# Designing a nanobody against ribosomal protein bL17m

The target is human large ribosomal subunit protein bL17m: ISHGRVFRRMGLGPESRIHLLRNLLTGLVRHERIEAPWARVDEMRGYAEKLIDYGKLGDTNERAMRMADFWLTEKDLIPKLFQVLAPRYKDQTGGYTRMLQIPNRSLDRAKMAVIEYKGNCLPPLPLPRRDSHLTLLNQLLQGLRQDLRQSQEASNHSSHTAQTPGI

The starting nanobody, numbered sequentially along its chain, is: QWQLVESGGGLVQAGGSLRLSCTASGFIFSLYDSGWYRQTAGNEREWVAFIDKDGGIQYADSVKGRFTISRDNAKNTVYLQMNSLKPEDTAVYYCATIEREGIAVNLYWGQGTPVTVSS

Structure prediction before any mutation:
Amino acid sequence: ISHGRVFRRMGLGPESRIHLLRNLLTGLVRHERIEAPWARVDEMRGYAEKLIDYGKLGDTNERAMRMADFWLTEKDLIPKLFQVLAPRYKDQTGGYTRMLQIPNRSLDRAKMAVIEYKGNCLPPLPLPRRDSHLTLLNQLLQGLRQDLRQSQEASNHSSHTAQTPGI
Amino acid sequence: QWQLVESGGGLVQAGGSLRLSCTASGFIFSLYDSGWYRQTAGNEREWVAFIDKDGGIQYADSVKGRFTISRDNAKNTVYLQMNSLKPEDTAVYYCATIEREGIAVNLYWGQGTPVTVSS
């Protein structure tokens, strides 16, 4: 080990790691999409989602305000957390962030990633295609819907369905 | 404002070739990092080839030696020459440009061009 701190670049102390995470989270809240090394993005993602959960509690919640004040080093972002970000996700639990791998820069050999809060105003990242009709339950539900549509189209001509709840 | 238009996708037999094009309007490709991603159904998106603003080029291991990225500054266009195509290359291909300001990043995408490689 040289006293040039080469070994220490691979492992930060707990206090320096927390300051780095706070800076990354602050940047994510401000910009809603940031680039950082993969390992740091992977570590910060849980905190980024937890911060939204605290924002959902509202700015009158003392624990939520304390957590927002701790993690957001730029205090003008505290209103953004409670007034913009938290309401955006009021109808869902978890899954507020997305990651995308990007090629490493020539000077930095570390694997790089983009992390974003979903539903931002930025141009969208490409999403994996979902094929939910392949699940067995969804296939059965689709079949039932098709049968019901065919019955309704036929009943426009001849009869009511017996399954309609009473008027 | 910033627009990316891809073209050149289609159906091709294994071992064949296609050339994808991406033309930018509203900005100049050579000022930014640009490249190609691809996405198959139910899978995460995958970068394919990349050309940075300084002309540095990188390829994903799965396409190295078969695909070639290039940029024509006069036409403000980025190309992906795809040779020796395999069925595994079947995907929707997206042209992308990365705009950076400090740690902040925006990615701009085209609508995608589908490529199908039949065996």

Nothing here is measured in a lab: the structures are computed, and each effect is judged by how a prediction model rates the interface.

## R to N at position 100, A to L at position 104

What if the binder's CDR3 loop loses a charge and gains a leucine? The design comes out behind in the prediction, so the start remains the current lead. Neither is placed reliably on the target, leaving no contacts to explain why.

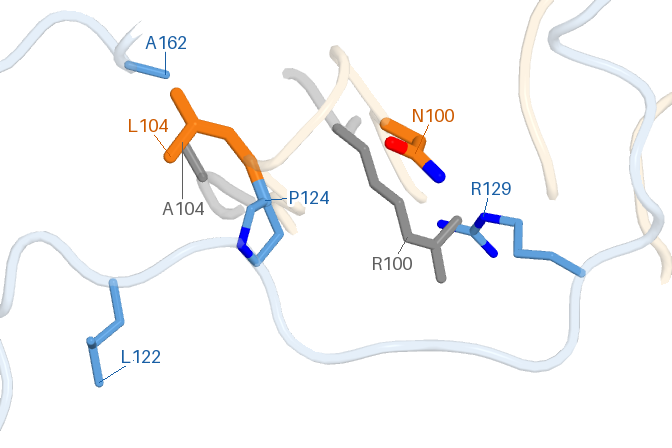
Binder N100 and L104 with target L122, P124 and R129, with old side chains gray, new ones orange and target residues blue. The close-ups each come from a single predicted structure, whose polar contacts are dashed; the discussion ignores those that don't recur across predictions.

## I to L at position 57, V to I at position 105, L to I at position 107

Can swaps among such similar side chains matter? These are expected to enhance affinity, and all three enter the current lead. A defined pose appears: in CDR3, I105 lies against target strand residues R33, I34, E35 and V114, forming a backbone hydrogen bond with R33, while I107 meets target L125. L57 in CDR2 has no stable contact, so the CDR3 pair is the likelier cause.

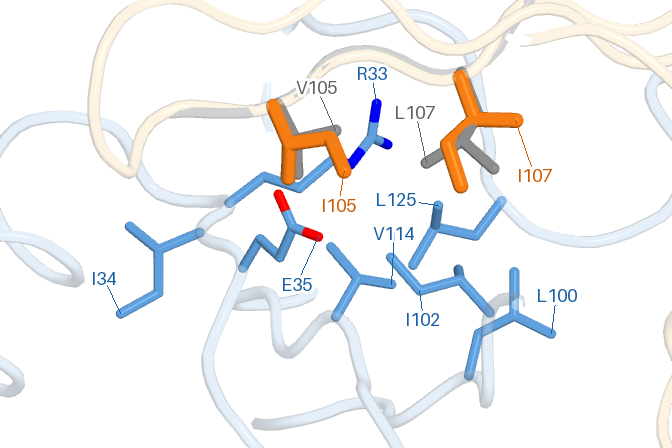
Binder I105 and I107 with target R33, I34, E35, V114 and L125.

## A to Q at position 104, I to L at position 107

How does a polar 104 fare with leucine back at 107? By the model, this design is probably less likely to bind. Binder Q104 adds a hydrogen bond to target H31, which alanine simply rested against. But the pose moves, and L107 only grazes target L125 and nearby residues, which may outweigh the new bond.

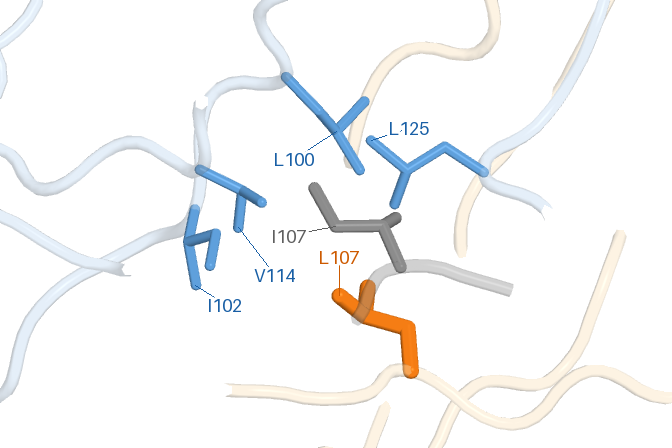
I to L at position 107, with target L100, I102, V114 and L125.

## I to T at position 28, G to I at position 56

What about a more polar CDR1 and a bulkier CDR2? The pair comes out ahead in the prediction and joins the current lead. Neither position holds a lasting target contact before or after. The pose changes, but direct contacts do not explain the gain.

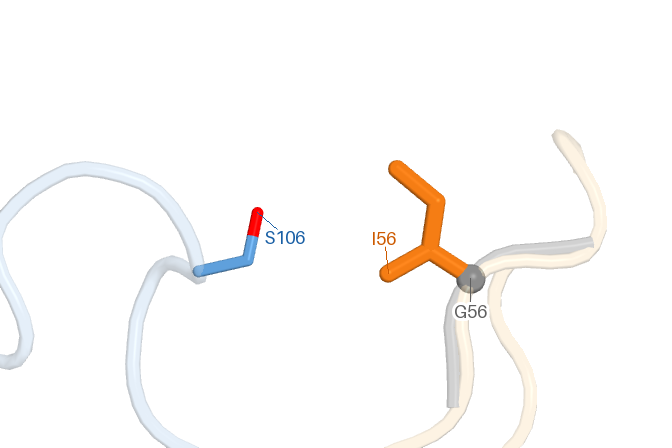
G to I at position 56, with target S106.

## I to Y at position 103, I to T at position 107

Can a ring and a small polar residue replace two CDR3 isoleucines? The mutations are expected to reduce affinity sharply, and no dependable pose remains. In the current lead, I103 touches target H31 and I34 and pairs backbones with E35, while I107 covers target L125. Tyrosine may fit poorly, and threonine offers less nonpolar surface.

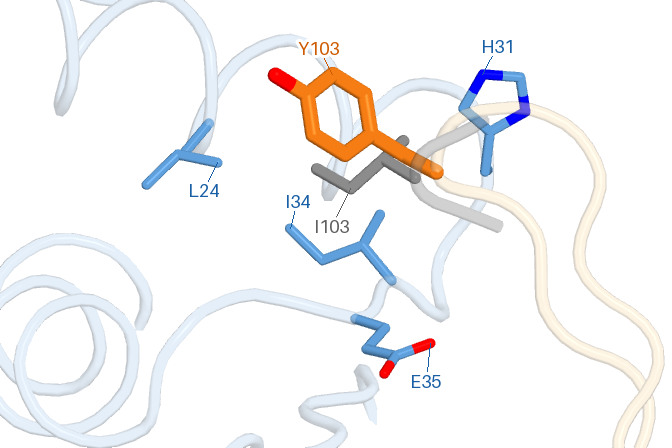
I to Y at position 103, with target L24, H31, I34 and E35.

## R to Y at position 100, I to Q at position 105, I to Y at position 107

What do two tyrosines and a glutamine do in CDR3? The design falls far behind in the prediction, with its placement uncertain. It gives up the salt bridge from binder R100 to target E35 and two hydrophobic isoleucines at once, so the blame cannot be divided.

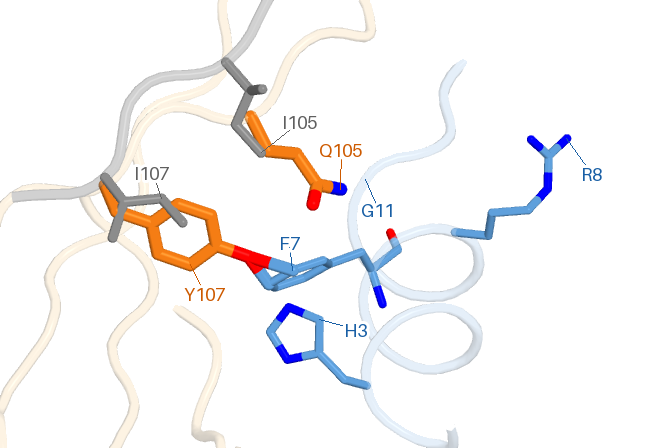
Binder Q105 and Y107 with target H3, F7, R8 and G11.

## I to N at position 56, R to D at position 100

What happens when 56 turns polar and the charge at 100 reverses? Binding becomes far less likely, by the model, which finds no convincing pose. Binder R100 sits near both the positive R105 and the negative E35 of the target. Aspartate might suit the first but would repel the second, a plausible cost, although the mutation at 56 could contribute.

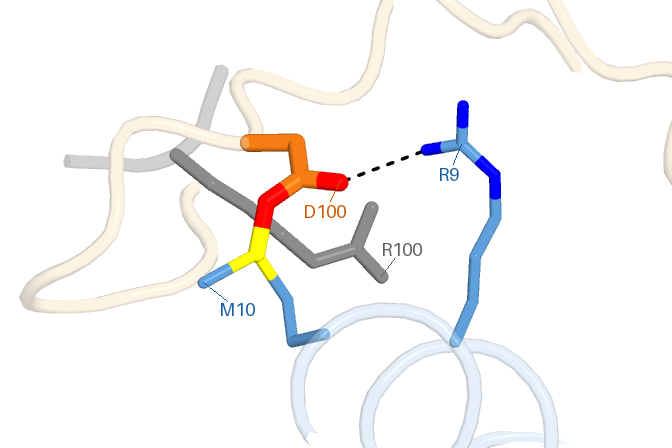
R to D at position 100, with target R9 and M10.

## T to I at position 28, Q to R at position 58

And if isoleucine returns to CDR1 while CDR2 gains an arginine? Predicted affinity is about unchanged, and the current lead stays. Binder Q58 hydrogen-bonds to the backbone of target N104; R58 bonds to that of target R105 and S106 instead, perhaps an even trade. Position 28 still has no regular partner.

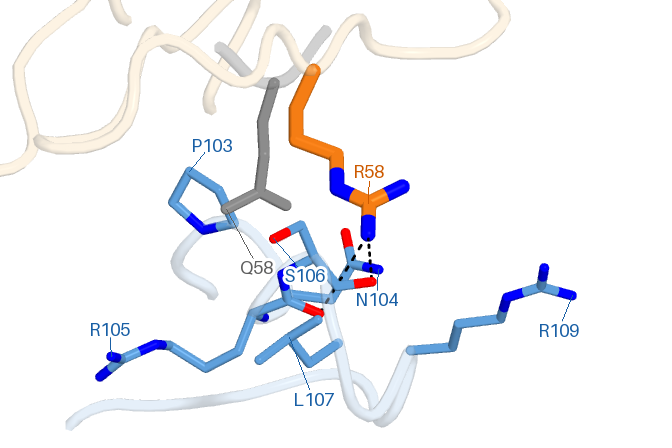
Q to R at position 58, with target N104, R105 and S106.

## F to V at position 50, N to I at position 106

How does a smaller 50 combine with a nonpolar 106? Together they are expected to reduce affinity. V50 in CDR2 still touches target P103, while I106 exchanges a hydrogen bond to target R33 for contact with L122 and P123. The binder repositions, and its framework residues Y37 and W47 lose contacts along target L100 and Q101, which may account for the decline.

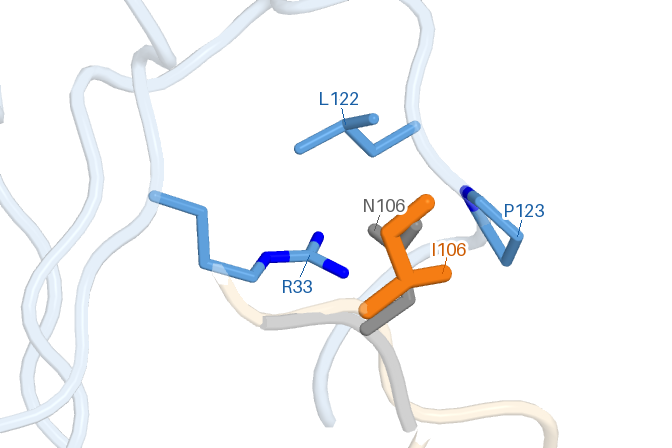
N to I at position 106, with target R33, L122 and P123.

## R to H at position 100, I to V at position 105

What comes of shortening these two CDR3 side chains? The design lands far behind in the prediction and has no trustworthy pose. Histidine, mostly neutral, is unlikely to keep arginine's salt bridge to target E35, and valine offers less surface to the target strands.

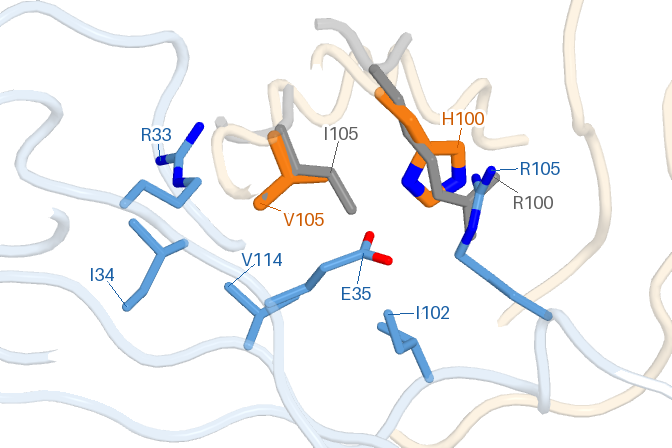
Binder H100 and V105 with target R33, I34, E35, R105 and V114.

## E to H at position 101, I to V at position 105

What if the same valine comes with histidine at 101 instead? By the model, binding is about as likely as before, so the current lead stands. In an altered pose, binder H101 reaches target L127, where glutamate had no consistent partner. V105 keeps target R33, I34 and V114 but loses E35. Valine can evidently serve here, perhaps because H101 compensates.

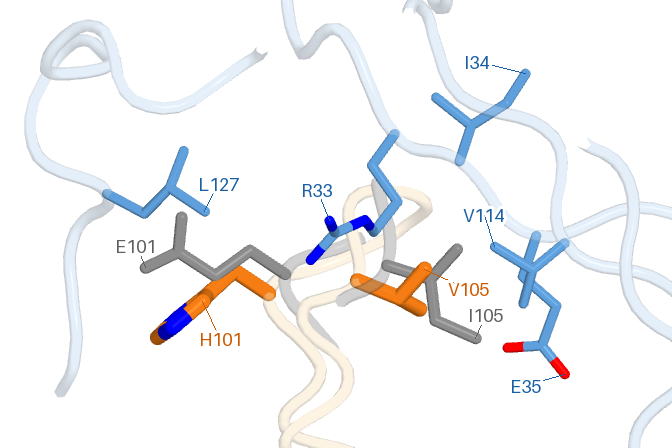
Binder H101 and V105 with target R33, I34, E35, V114 and L127.

## I to V at position 105, I to L at position 107

What happens when both positions revert to their starting residues? A large reduction in affinity is expected, and the model can no longer settle the binder on the target. The isoleucines thus matter as a pair, presumably through their fit against the target strands and L125.

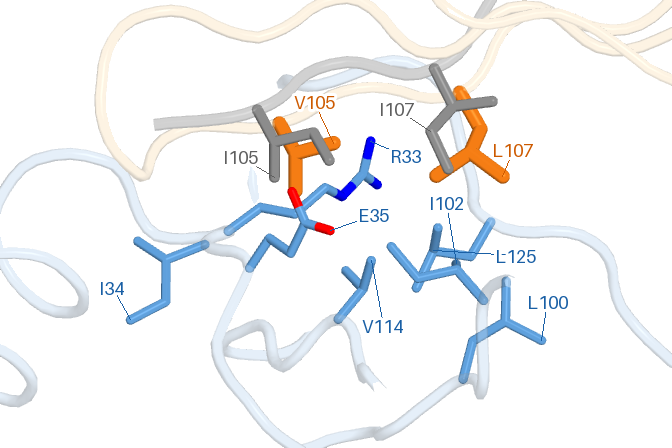
Binder V105 and L107 with target R33, I34, E35, V114 and L125.

## I to T at position 56, I to L at position 107

How does leucine at 107 do beside threonine at 56? This design comes out behind in the prediction. Binder L107 still meets target L125, and T56 newly brushes target R105. Elsewhere, binder W47 loses target I102, and binder W109 loses its hydrogen bond to target P124, so the cost may be indirect.

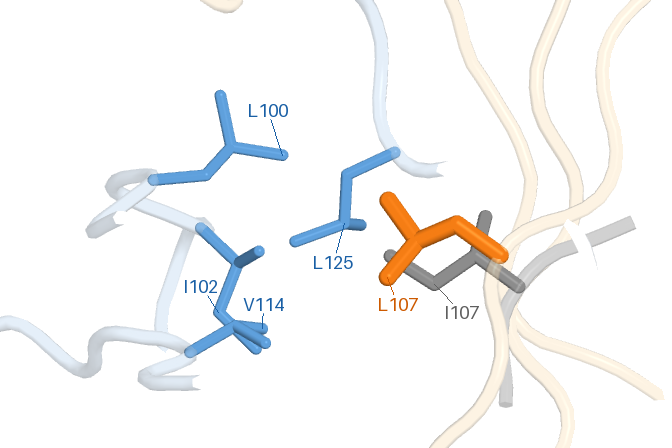
I to L at position 107, with target L100, I102, V114 and L125.

## Q to H at position 58, I to Q at position 105

What if glutamine leaves 58 and appears at 105? The design is far less likely to bind, by the model, and lacks a credible pose. A polar amide probably suits target I34 and V114 poorly compared with isoleucine, and histidine may not reproduce the hydrogen bond to target N104.

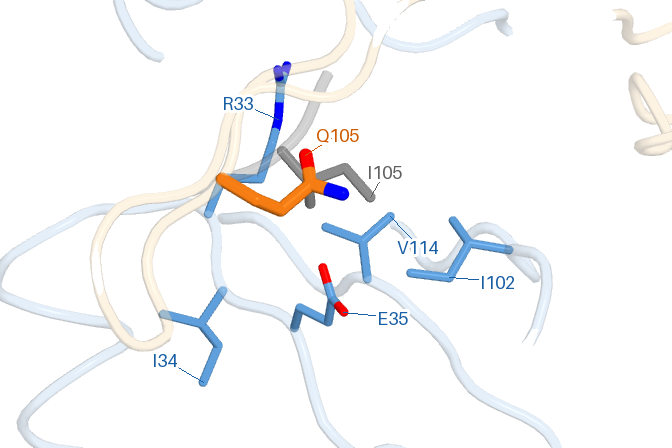
I to Q at position 105, with target R33, I34, E35 and V114.

## I to F at position 98, I to L at position 107

Does it matter if two CDR3 residues stay hydrophobic but change shape? The mutations are expected to reduce affinity. Binder F98 and L107 keep their respective target partners, I102 and L125. However, binder Y37 and W47 lose target L100 and I102, suggesting that the new shapes disturb neighboring packing.

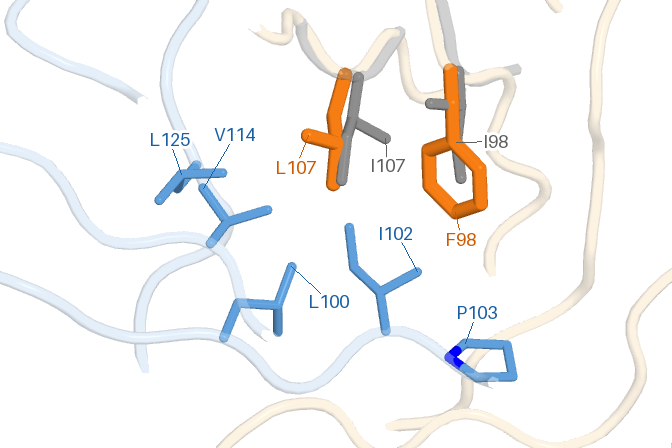
Binder F98 and L107 with target L100, I102, P103 and L125.

## I to L at position 98, E to H at position 101

What about leucine at 98, with histidine replacing the acid at 101? The design comes out ahead in the prediction and becomes the current lead. The contacts do not say why: L98 only skims target I102, which isoleucine pressed against, H101 has no steady partner, and binder N106 loses its hydrogen bond to target R33.

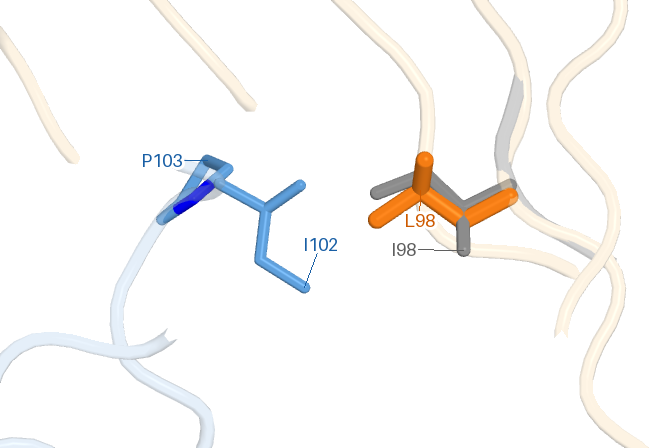
I to L at position 98, with target I102 and P103.

## Q to L at position 58, I to Y at position 103

How do a nonpolar 58 and an aromatic 103 fare together? They are expected to reduce affinity greatly. Binder Y103 retains target I34 and the backbone bond to E35, and even adds target L24. But L58 cannot make glutamine's hydrogen bond to target N104 and rests on P103 instead. That loss, or the accompanying change of pose, may be responsible.

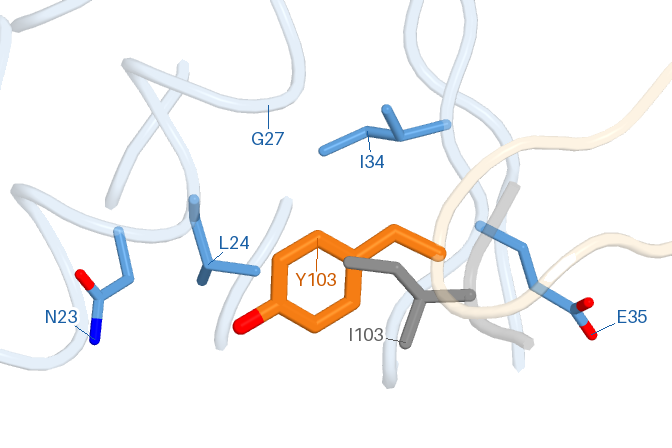
I to Y at position 103, with target L24, G27, I34 and E35.

## F to V at position 50, I to W at position 105

What if 50 shrinks while 105 grows? Binding is much less likely, by the model, and no clear pose emerges. Tryptophan may be too large for isoleucine's place against the target strands, while valine offers target P103 less surface than phenylalanine does.

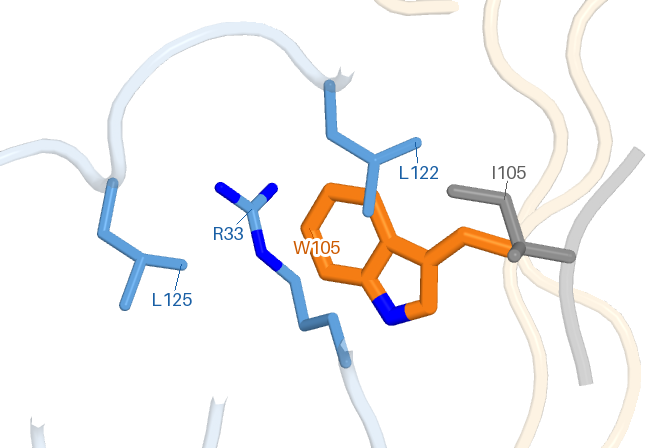
I to W at position 105, with target R33, L122 and L125.

## What this target wants from a binder

The best design carries T28, I56, L57, L98, H101, I105 and I107. It comes out far ahead of the start in the prediction, with moderate confidence in its interface.

Its sequence is: QWQLVESGGGLVQAGGSLRLSCTASGFTFSLYDSGWYRQTAGNEREWVAFIDKDGILQYADSVKGRFTISRDNAKNTVYLQMNSLKPEDTAVYYCATLERHGIAINIYWGQGTPVTVSS

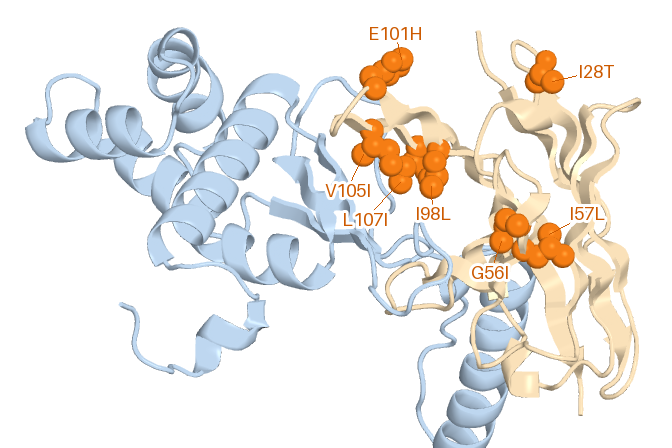
The final complex, with the target pale blue, the binder pale orange and the mutated side chains as orange spheres.

The predictions favor a CDR3 that lays medium-sized, branched hydrophobic residues on the target: I103 against target I34, I105 against target R33 to E35 and V114, and I107 against target L125. They also favor arginine at 100 for a salt bridge to target E35, and a hydrogen-bond donor at 58, glutamine or arginine, for the target backbone from N104 to S106.

Binder aromatics complete the modelled interface: Y37, W47 and F50 cover target L100 to P103, while Y108 and W109 meet target P123 and P126. The mutations at 28, 56, 98 and 101 are favored in their pairs, without a clear structural reason.

The predictions disfavor replacing binder R100, as well as valine at 50, tyrosine at 103, glutamine or tryptophan at 105, and even leucine at 107. Valine at 105 depends on its context. Each of these mutations comes with others, so the warnings rest on recurring patterns rather than isolated tests.